Scientist: A phenylalanine sits on a helix at this site, among charged neighbours and beside a strand. The target is the periplasmic component of a bacterial mercuric transport protein: MKTLALMSLFVLTSLNALAAPKTVTLEVPTMNCVTCPFTVEKALQKVDGVSKAEVTFKTKLAVVTFDDEKSTVKALTEATTNAGYPSTLKE

The starting nanobody, numbered sequentially like the target, is: QVQLVESGGGLVRTGGSLRLSCAASGSLSVYYATKWYRQAPGLQREWIATIWIDGDIFYASSVEGRFTGSRENEETVYLYLNNLEPEDTAVYYCEVYDAETGESYWGQGTQVTVSS

Here is the predicted structure of the unmutated complex.
Amino acid sequence: MKTLALMSLFVLTSLNALAAPKTVTLEVPTMNCVTCPFTVEKALQKVDGVSKAEVTFKTKLAVVTFDDEKSTVKALTEATTNAGYPSTLKE
Amino acid sequence: QVQLVESGGGLVRTGGSLRLSCAASGSLSVYYATKWYRQAPGLQREWIATIWIDGDIFYASSVEGRFTGSRENEETVYLYLNNLEPEDTAVYYCEVYDAETGESYWGQGTQVTVSS
């Protein structure tokens, strides 16, 4: 009753939560420079639906959280490739 | 090991404005970005803005046009919240990620409450 009215307001914020984020890990083996992670992270964050991209130099990995209703793993790997850093999904 | 402290939250009426600060115990320029998130009670944390070291700023679509980020200096970034609405009520956090170590550092958050 009152919870449904609050859920209507939370439905506006729950639209963001209904876009239940997915997290994947990409291998980015060509990150061989200290500024490479910045370029990769920025390319990933530019993809519509990405909320977090954590790129670590030592591991050559990018951990990406995204809305799978707005984007795909292919869009993520294309973004890093277009930035000069080909990547693949780590299974 | 940077420590982040958010401030500037408070109670404001619908249509009001606030300026949030994220103050660091050291230089933020050693991180590629400082990010803003918010979390309303019972909801998942929501990304809202990324202030990049090169000066670019990315916004979530839910806040674009109403919120503005800026870098004040090497230790402080701001988030200007304009045209606030009740659904903007949340705890606002800043965060940095260390690409060398893989560690995230978060502030304790600042409460923003928007009343009718």
């Amino acid at each position: 009753m009152k919870t449904l009215a609050l859920m209507s307001l939370f439905v506006l914020t729950s639209l963001n939560a209904l876009a239940a984020p997915k997290t994947v890990t990409l291998e980015v083996p060509t990150m061989n420079c200290v500024t490479c992670p910045f370029t990769v992270e920025k390319a990933l964050q530019k993809v519509d639906g990405v909320s977090k991209a954590e790129v670590t130099f030592k591991t050559k990995l990018a951990v990406v959280t995204f809305d799978d209703e707005k984007s795909t793993v292919k869009a993520l790997t294309e973004a890093t490739t277009n930035a000069g850093y080909p990547s693949t999904l780590k299974e | 090991q940077v420590q982040l402290v958010e401030s500037g939250g408070g109670l404001v009426r619908t249509g009001g404005s606030l300026r949030l600060s994220c103050a660091a115990s050291g230089s933020l320029s050693v991180y590629y970005a400082t990010k803003w998130y918010r979390q309303a009670p019972g909801l998942q944390r929501e990304w809202i803005a990324t202030i990049w070291i090169d000066g670019d700023i990315f916004y979530a679509s839910s806040v674009e046009g109403r919120f503005t980020g800026s870098r004040e200096n090497e230790e402080t970034v701001y988030l200007y919240l304009n045209n606030l609405e009740p659904e903007d009520t949340a705890v606002y956090y800043c965060e940095v990620y260390d690409a060398e170590t893989g560690e995230s550092y978060w502030g304790q958050g600042t409460q923003v409450t928007v009343s009718s």

Colleague: All the structures and effects here are model predictions, untested by experiment.

Scientist: In the binder, CDR2's Phe58 rests against target Lys42, Gln45 and Lys46, while CDR3's Ala99 touches target Pro37 and bonds backbone to backbone with Phe57. Any binding benefit from aspartate in place of Phe58 and valine in place of Ala99?

Colleague: None, the pair is a predicted liability. Asp58 forms a salt bridge with target Lys46, and Val99 adds contact with target Val55. These may not repay the lost aromatic packing, though either edit could be responsible.

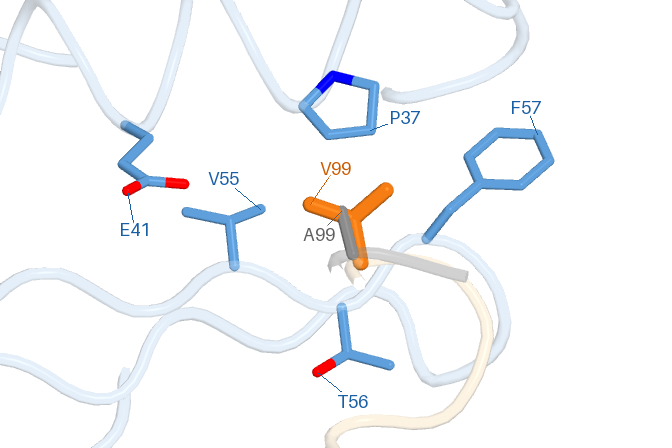
Valine in place of Ala99 near target Pro37, Val55 and Phe57, with old side chains gray, new ones orange and target residues blue. These views use one predicted model apiece and draw its polar contacts as dashes; a bond that most other predictions lack is treated as absent in the text.

Scientist: In CDR3, Tyr97 lies against target Glu54 and Val55 and hydrogen-bonds to Thr56, while Glu100 grazes target Thr56 and Lys58. What happens with phenylalanine in place of Tyr97 and tyrosine in place of Glu100?

Colleague: Predicted binding improves, making this the working design. Phe97 keeps the packing without the hydrogen bond, and Tyr100 settles against target Phe57 and Lys58. That added surface may explain the gain.

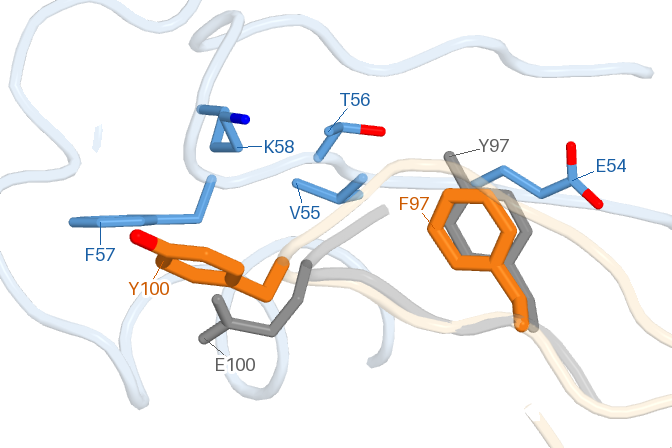
Phenylalanine in place of Tyr97 and tyrosine in place of Glu100, along target Glu54 to Lys58.

Scientist: CDR3's Ser104 hydrogen-bonds to target Glu54. Could arginine in place of Ser104 weaken the interaction?

Colleague: Yes, the model expects so. Arginine makes a salt bridge with Glu54 but also approaches target Lys52, and repulsion may outweigh the attraction.

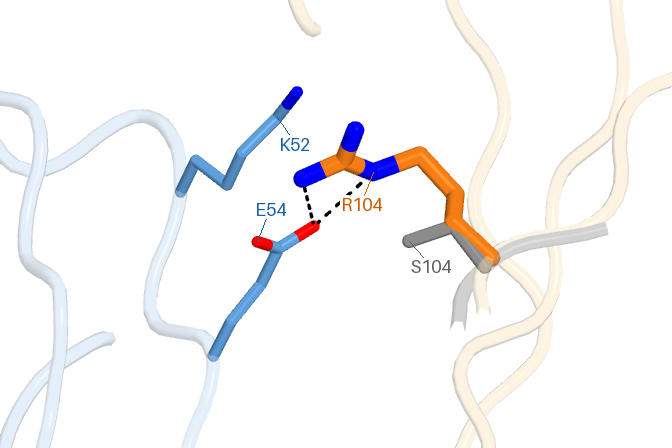
Arginine in place of Ser104, near target Lys52 and Glu54.

Scientist: CDR1's Tyr32 touches target Pro37 and Phe38, that helix phenylalanine, and hydrogen-bonds to the backbone of Val34. With phenylalanine in place of Tyr32, does the binder hold on as well?

Colleague: Yes, and even better in the prediction, so the working design takes this edit. The hydrogen bond goes and the packing stays. Perhaps the hydroxyl costs more to strip of water than its bond returns.

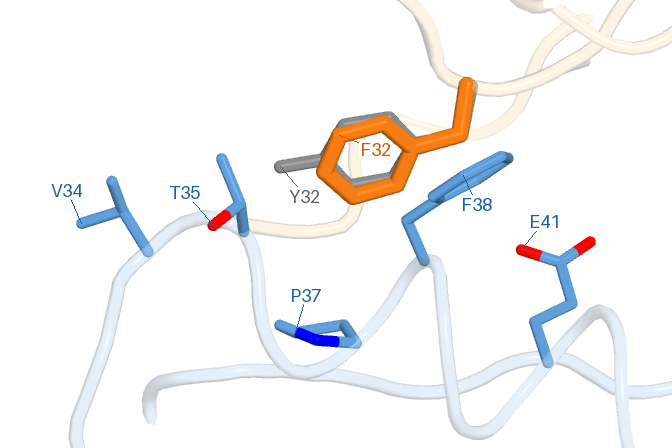
Phenylalanine in place of Tyr32, near target Val34, Pro37 and Phe38.

Scientist: In CDR2, Trp52 spans target Phe38, Glu41, Lys42 and Gln45, while Asp54 touches Phe38 and pairs with Lys42. Any benefit from tyrosine in place of Trp52 and threonine in place of Asp54?

Colleague: None, they're a large predicted liability. Tyr52 hydrogen-bonds to Glu41 but misses Gln45, and Thr54 cannot make the salt bridge. Both losses could matter.

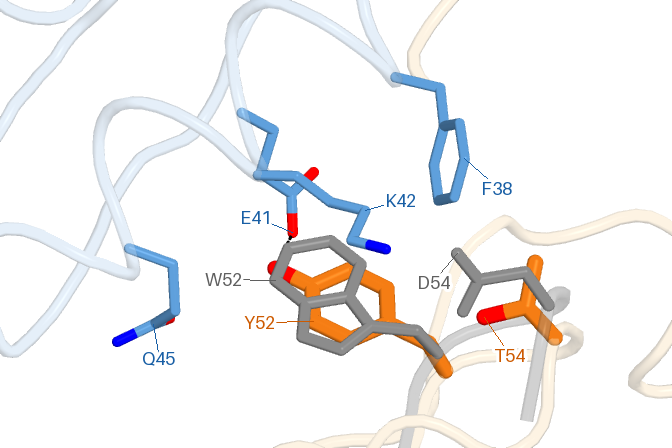
Tyrosine in place of Trp52 and threonine in place of Asp54, near target Phe38, Glu41, Lys42 and Gln45.

Scientist: What happens with only tyrosine in place of Trp52, on that same helix?

Colleague: Predicted binding gets weaker, though less drastically. The smaller ring again misses target Gln45, and binder Ile53 loses target Phe38. Tryptophan's breadth seems useful, and the milder drop suggests Asp54 contributes too.

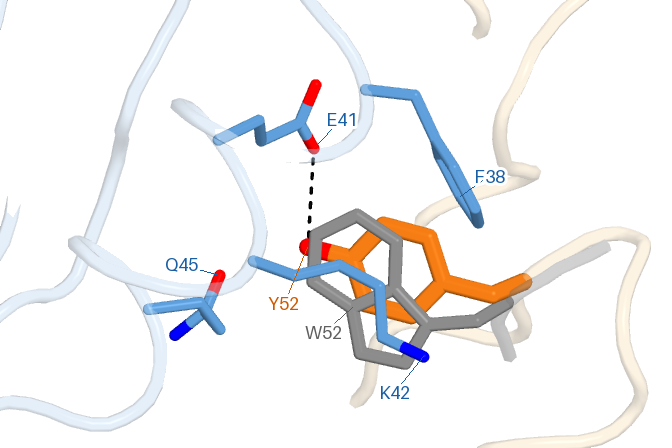
Tyrosine in place of Trp52, near target Phe38, Glu41, Lys42 and Gln45.

Scientist: Phe32 covers target Pro37 and Phe38, and CDR2's Thr50 hydrogen-bonds to target Gln45. Could isoleucine in place of Phe32 and glutamine in place of Thr50 weaken the interaction?

Colleague: Yes, sharply, by prediction. Both keep their partners, but the binder's framework Trp47 loses target Gln45 and its Phe58 loses target Lys42. The longer glutamine may crowd its neighbours, or isoleucine may fit less well than a ring.

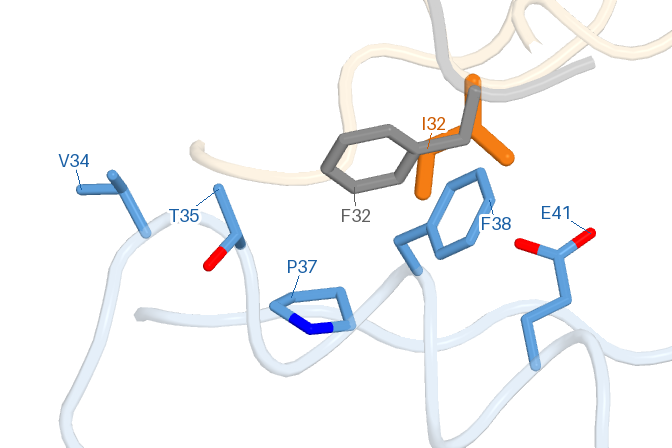
Isoleucine in place of Phe32, near target Pro37 and Phe38.

Scientist: Phe97 rests on target Glu54 and Val55, and Tyr100 on target Phe57 and Lys58. With glutamate in place of Phe97 and leucine in place of Tyr100, does the binder hold on as well?

Colleague: No, its modelled hold is far weaker. Leu100 finds target Val34 and Phe57, but Glu97 lands near target Glu41 and Glu54, which probably repel it.

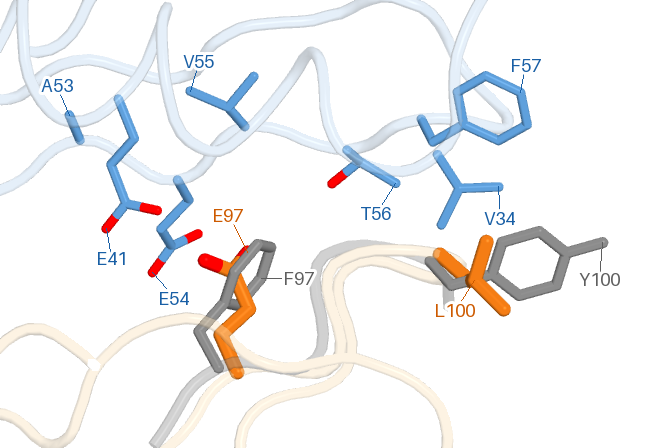
Glutamate in place of Phe97 and leucine in place of Tyr100, near target Val34, Glu41, Glu54 and Phe57.

Scientist: Any benefit from glutamate in place of Phe97 alone, against that same strand?

Colleague: None, it's a large predicted liability even without the leucine. Contact with target Val55 disappears, and the acid again faces target Glu41 and Glu54, so lost packing and repulsion probably combine.

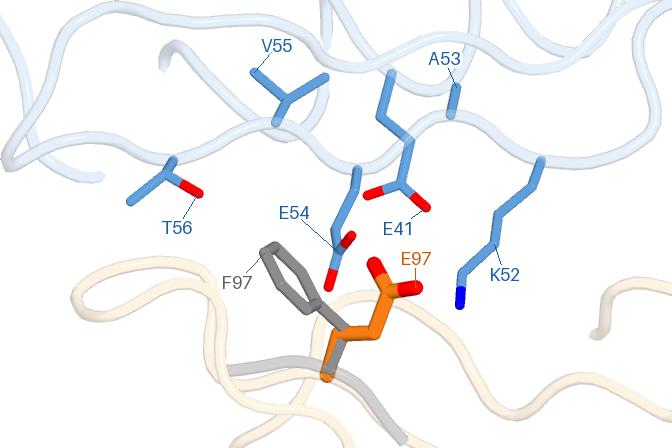
Glutamate in place of Phe97, near target Glu41, Glu54 and Val55.

Scientist: Near Phe97's seat on that strand, CDR3's Gly102 brushes target Thr56. What happens with isoleucine in place of Phe97 and aspartate in place of Gly102?

Colleague: Predicted binding gets much weaker. The model cannot place the binder reliably, so there are no contacts to explain why.

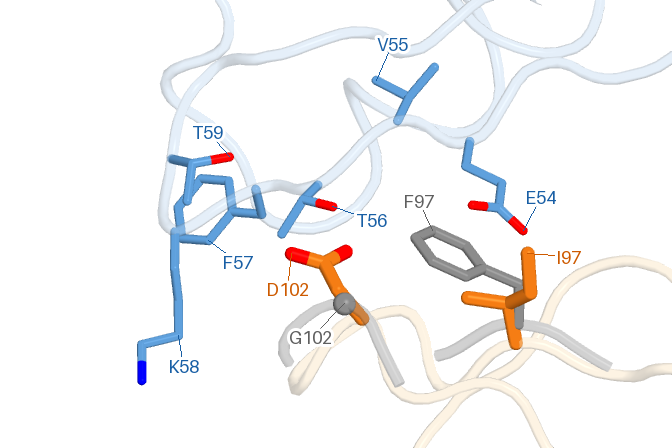
Isoleucine in place of Phe97 and aspartate in place of Gly102, laid onto the earlier pose near target Glu54 to Thr59.

Scientist: Phe97 touches target Glu54 and Val55, and Ala99 touches target Pro37. Could tyrosine in place of Phe97 and phenylalanine in place of Ala99 weaken the interaction?

Colleague: Yes, a large loss is expected. Tyr97 regains its bond to target Thr56 and Phe99 adds packing on target Phe57, so those contacts don't explain it. Both designs that enlarge Ala99 suffer, hinting at limited room, but neither isolates that edit.

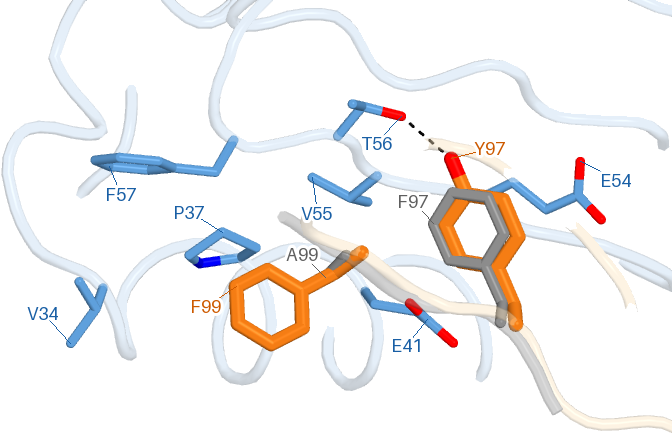
Tyrosine in place of Phe97 and phenylalanine in place of Ala99, near target Pro37, Thr56 and Phe57.

Scientist: The binder's Lys35 pairs with target Glu41 and bonds to the backbone of Ala53, while Gly102 skims target Thr56. With valine in place of Lys35 and serine in place of Gly102, does it hold on as well?

Colleague: No, far less well in the prediction, with no dependable placement. Valine cannot supply the salt bridge, but the loop may also need glycine's flexibility.

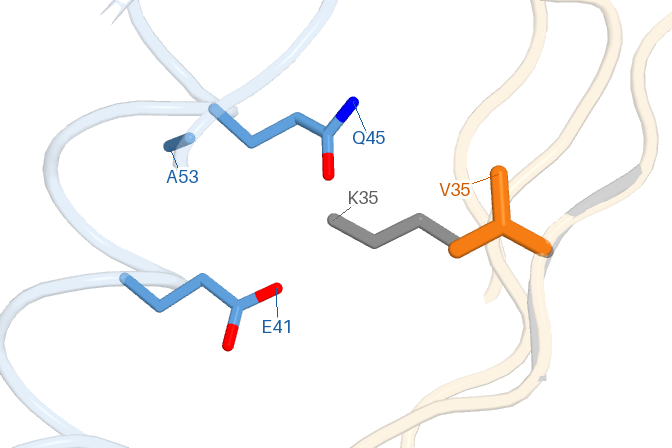
Valine in place of Lys35, laid onto the earlier pose near target Glu41, Gln45 and Ala53.

Scientist: Phe32 and Asp54 both touch target Phe38, and Asp54 pairs with target Lys42. Any benefit from lysine in place of Phe32 and methionine in place of Asp54?

Colleague: None, they're a severe predicted liability, and the binding geometry becomes uncertain. Putting charge on a nonpolar patch and removing a salt bridge are both plausible causes.

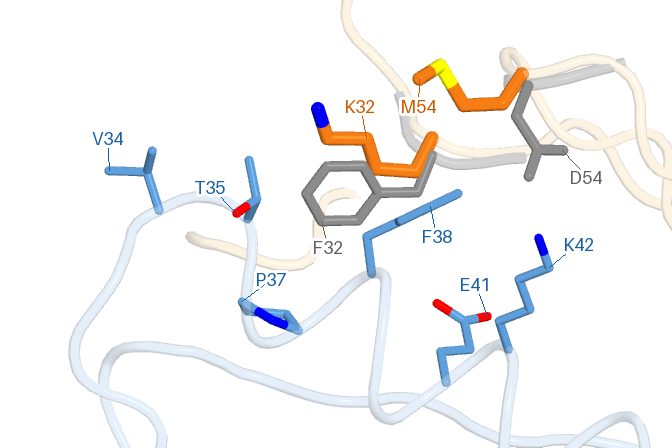
Lysine in place of Phe32 and methionine in place of Asp54, near target Pro37, Phe38 and Lys42.

Scientist: What happens with lysine in place of Trp52, whose ring stretches from target Phe38 to Gln45?

Colleague: Predicted binding falls steeply, and no convincing arrangement emerges. Lysine probably cannot replace that broad surface, and it would bring positive charge near target Lys42.

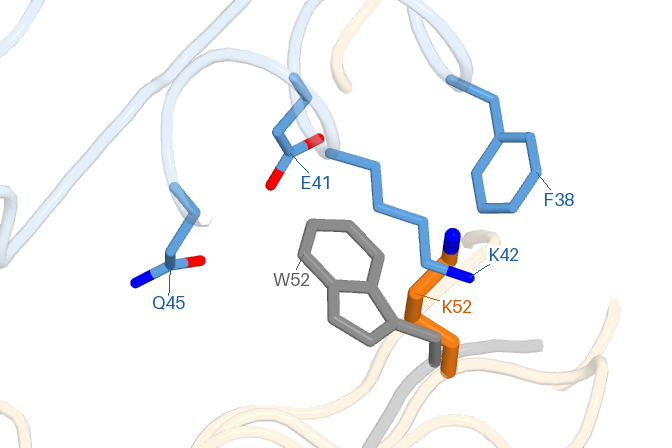
Lysine in place of Trp52, laid onto the earlier pose near target Phe38, Glu41, Lys42 and Gln45.

Scientist: Tyr100 leans on target Phe57 and Lys58, and Ser104 bonds to target Glu54. Could arginine in place of Tyr100 and lysine in place of Ser104 weaken the interaction?

Colleague: Yes, greatly, according to the model, which finds no trustworthy placement. The new charges might be repelled by target Lys58 and Lys52.

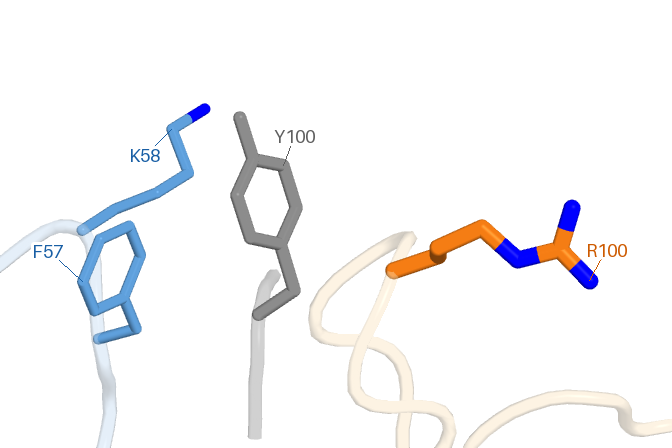
Arginine in place of Tyr100, laid onto the earlier pose near target Phe57 and Lys58.

Scientist: Trp52 covers the target's helix, and Tyr100 its Phe57 and Lys58. With tyrosine in place of Trp52 and leucine in place of Tyr100, does the binder hold on as well?

Colleague: No, it's predicted to hold less well. Leu100 keeps both partners, while Tyr52 again misses target Gln45. The result resembles Tyr52 alone, so leucine offers no evident rescue.

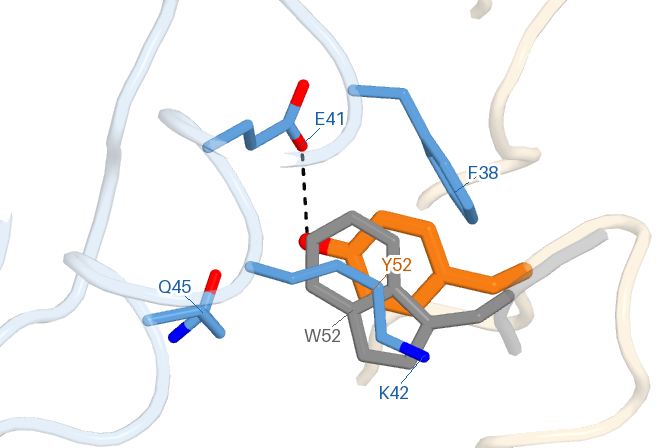
Tyrosine in place of Trp52, near target Phe38, Glu41, Lys42 and Gln45.

Scientist: CDR3's Glu95 sits close to the like-charged target Glu54, and Tyr100 still touches target Phe57 and Lys58. Any benefit from lysine in place of Glu95 and phenylalanine in place of Tyr100?

Colleague: Yes, a predicted benefit, and both join the working design. Lys95 forms a salt bridge with Glu54, Phe100 lies against target Val34 and Phe57, and the binder's framework Tyr37 bonds to the backbone of target Ser51. Turning repulsion into attraction is a likely reason, though the edits aren't separated.

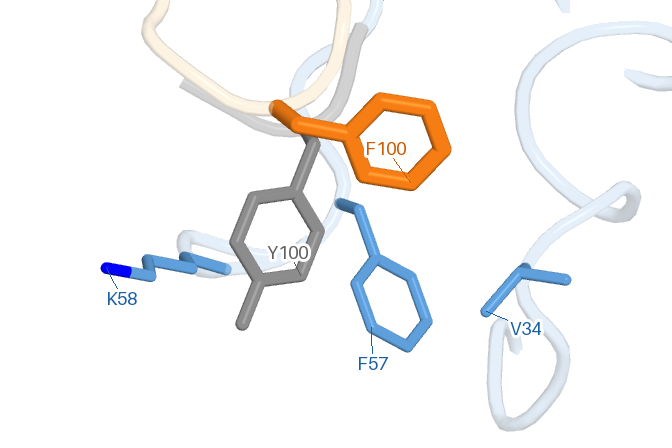
Phenylalanine in place of Tyr100, near target Val34, Phe57 and Lys58.

Scientist: Which design is best overall?

Colleague: That one, carrying Phe32, Lys95, Phe97 and Phe100. It has a confidently modelled interface and far better predicted binding than the start: QVQLVESGGGLVRTGGSLRLSCAASGSLSVYFATKWYRQAPGLQREWIATIWIDGDIFYASSVEGRFTGSRENEETVYLYLNNLEPEDTAVYYCKVFDAFTGESYWGQGTQVTVSS

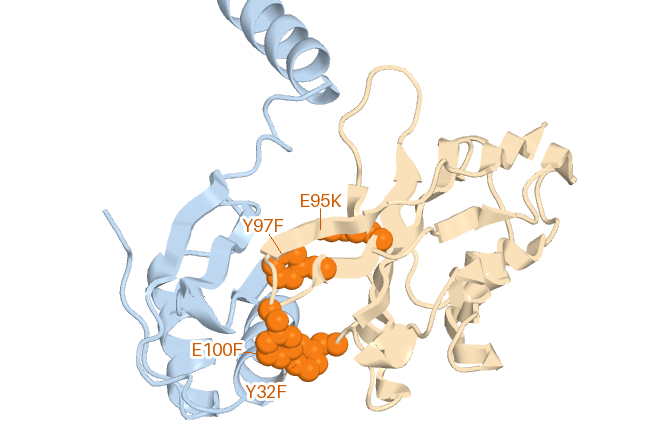
The final complex, with the target pale blue, the binder pale orange and side chains that differ from the start as orange spheres.

Scientist: So what does this target want?

Colleague: The predictions favor broad aromatic packing bordered by matched charges. On the helix, that means binder Phe32 against target Pro37 and Phe38, with Trp52 and Phe58 alongside. CDR3 supplies Phe97 on target Val55 and Phe100 on target Val34 and Phe57. Binder Lys35 and Lys95 meet target Glu41 and Glu54, while binder Asp54 and Asp56 meet target Lys42.

In the binder, they argue against shrinking Trp52, an acid at 97 or a positive charge at 104. More tentatively, they favor keeping Ala99 and Gly102 small. An extra hydrogen bond or salt bridge is no guarantee if it costs packing or approaches a like charge.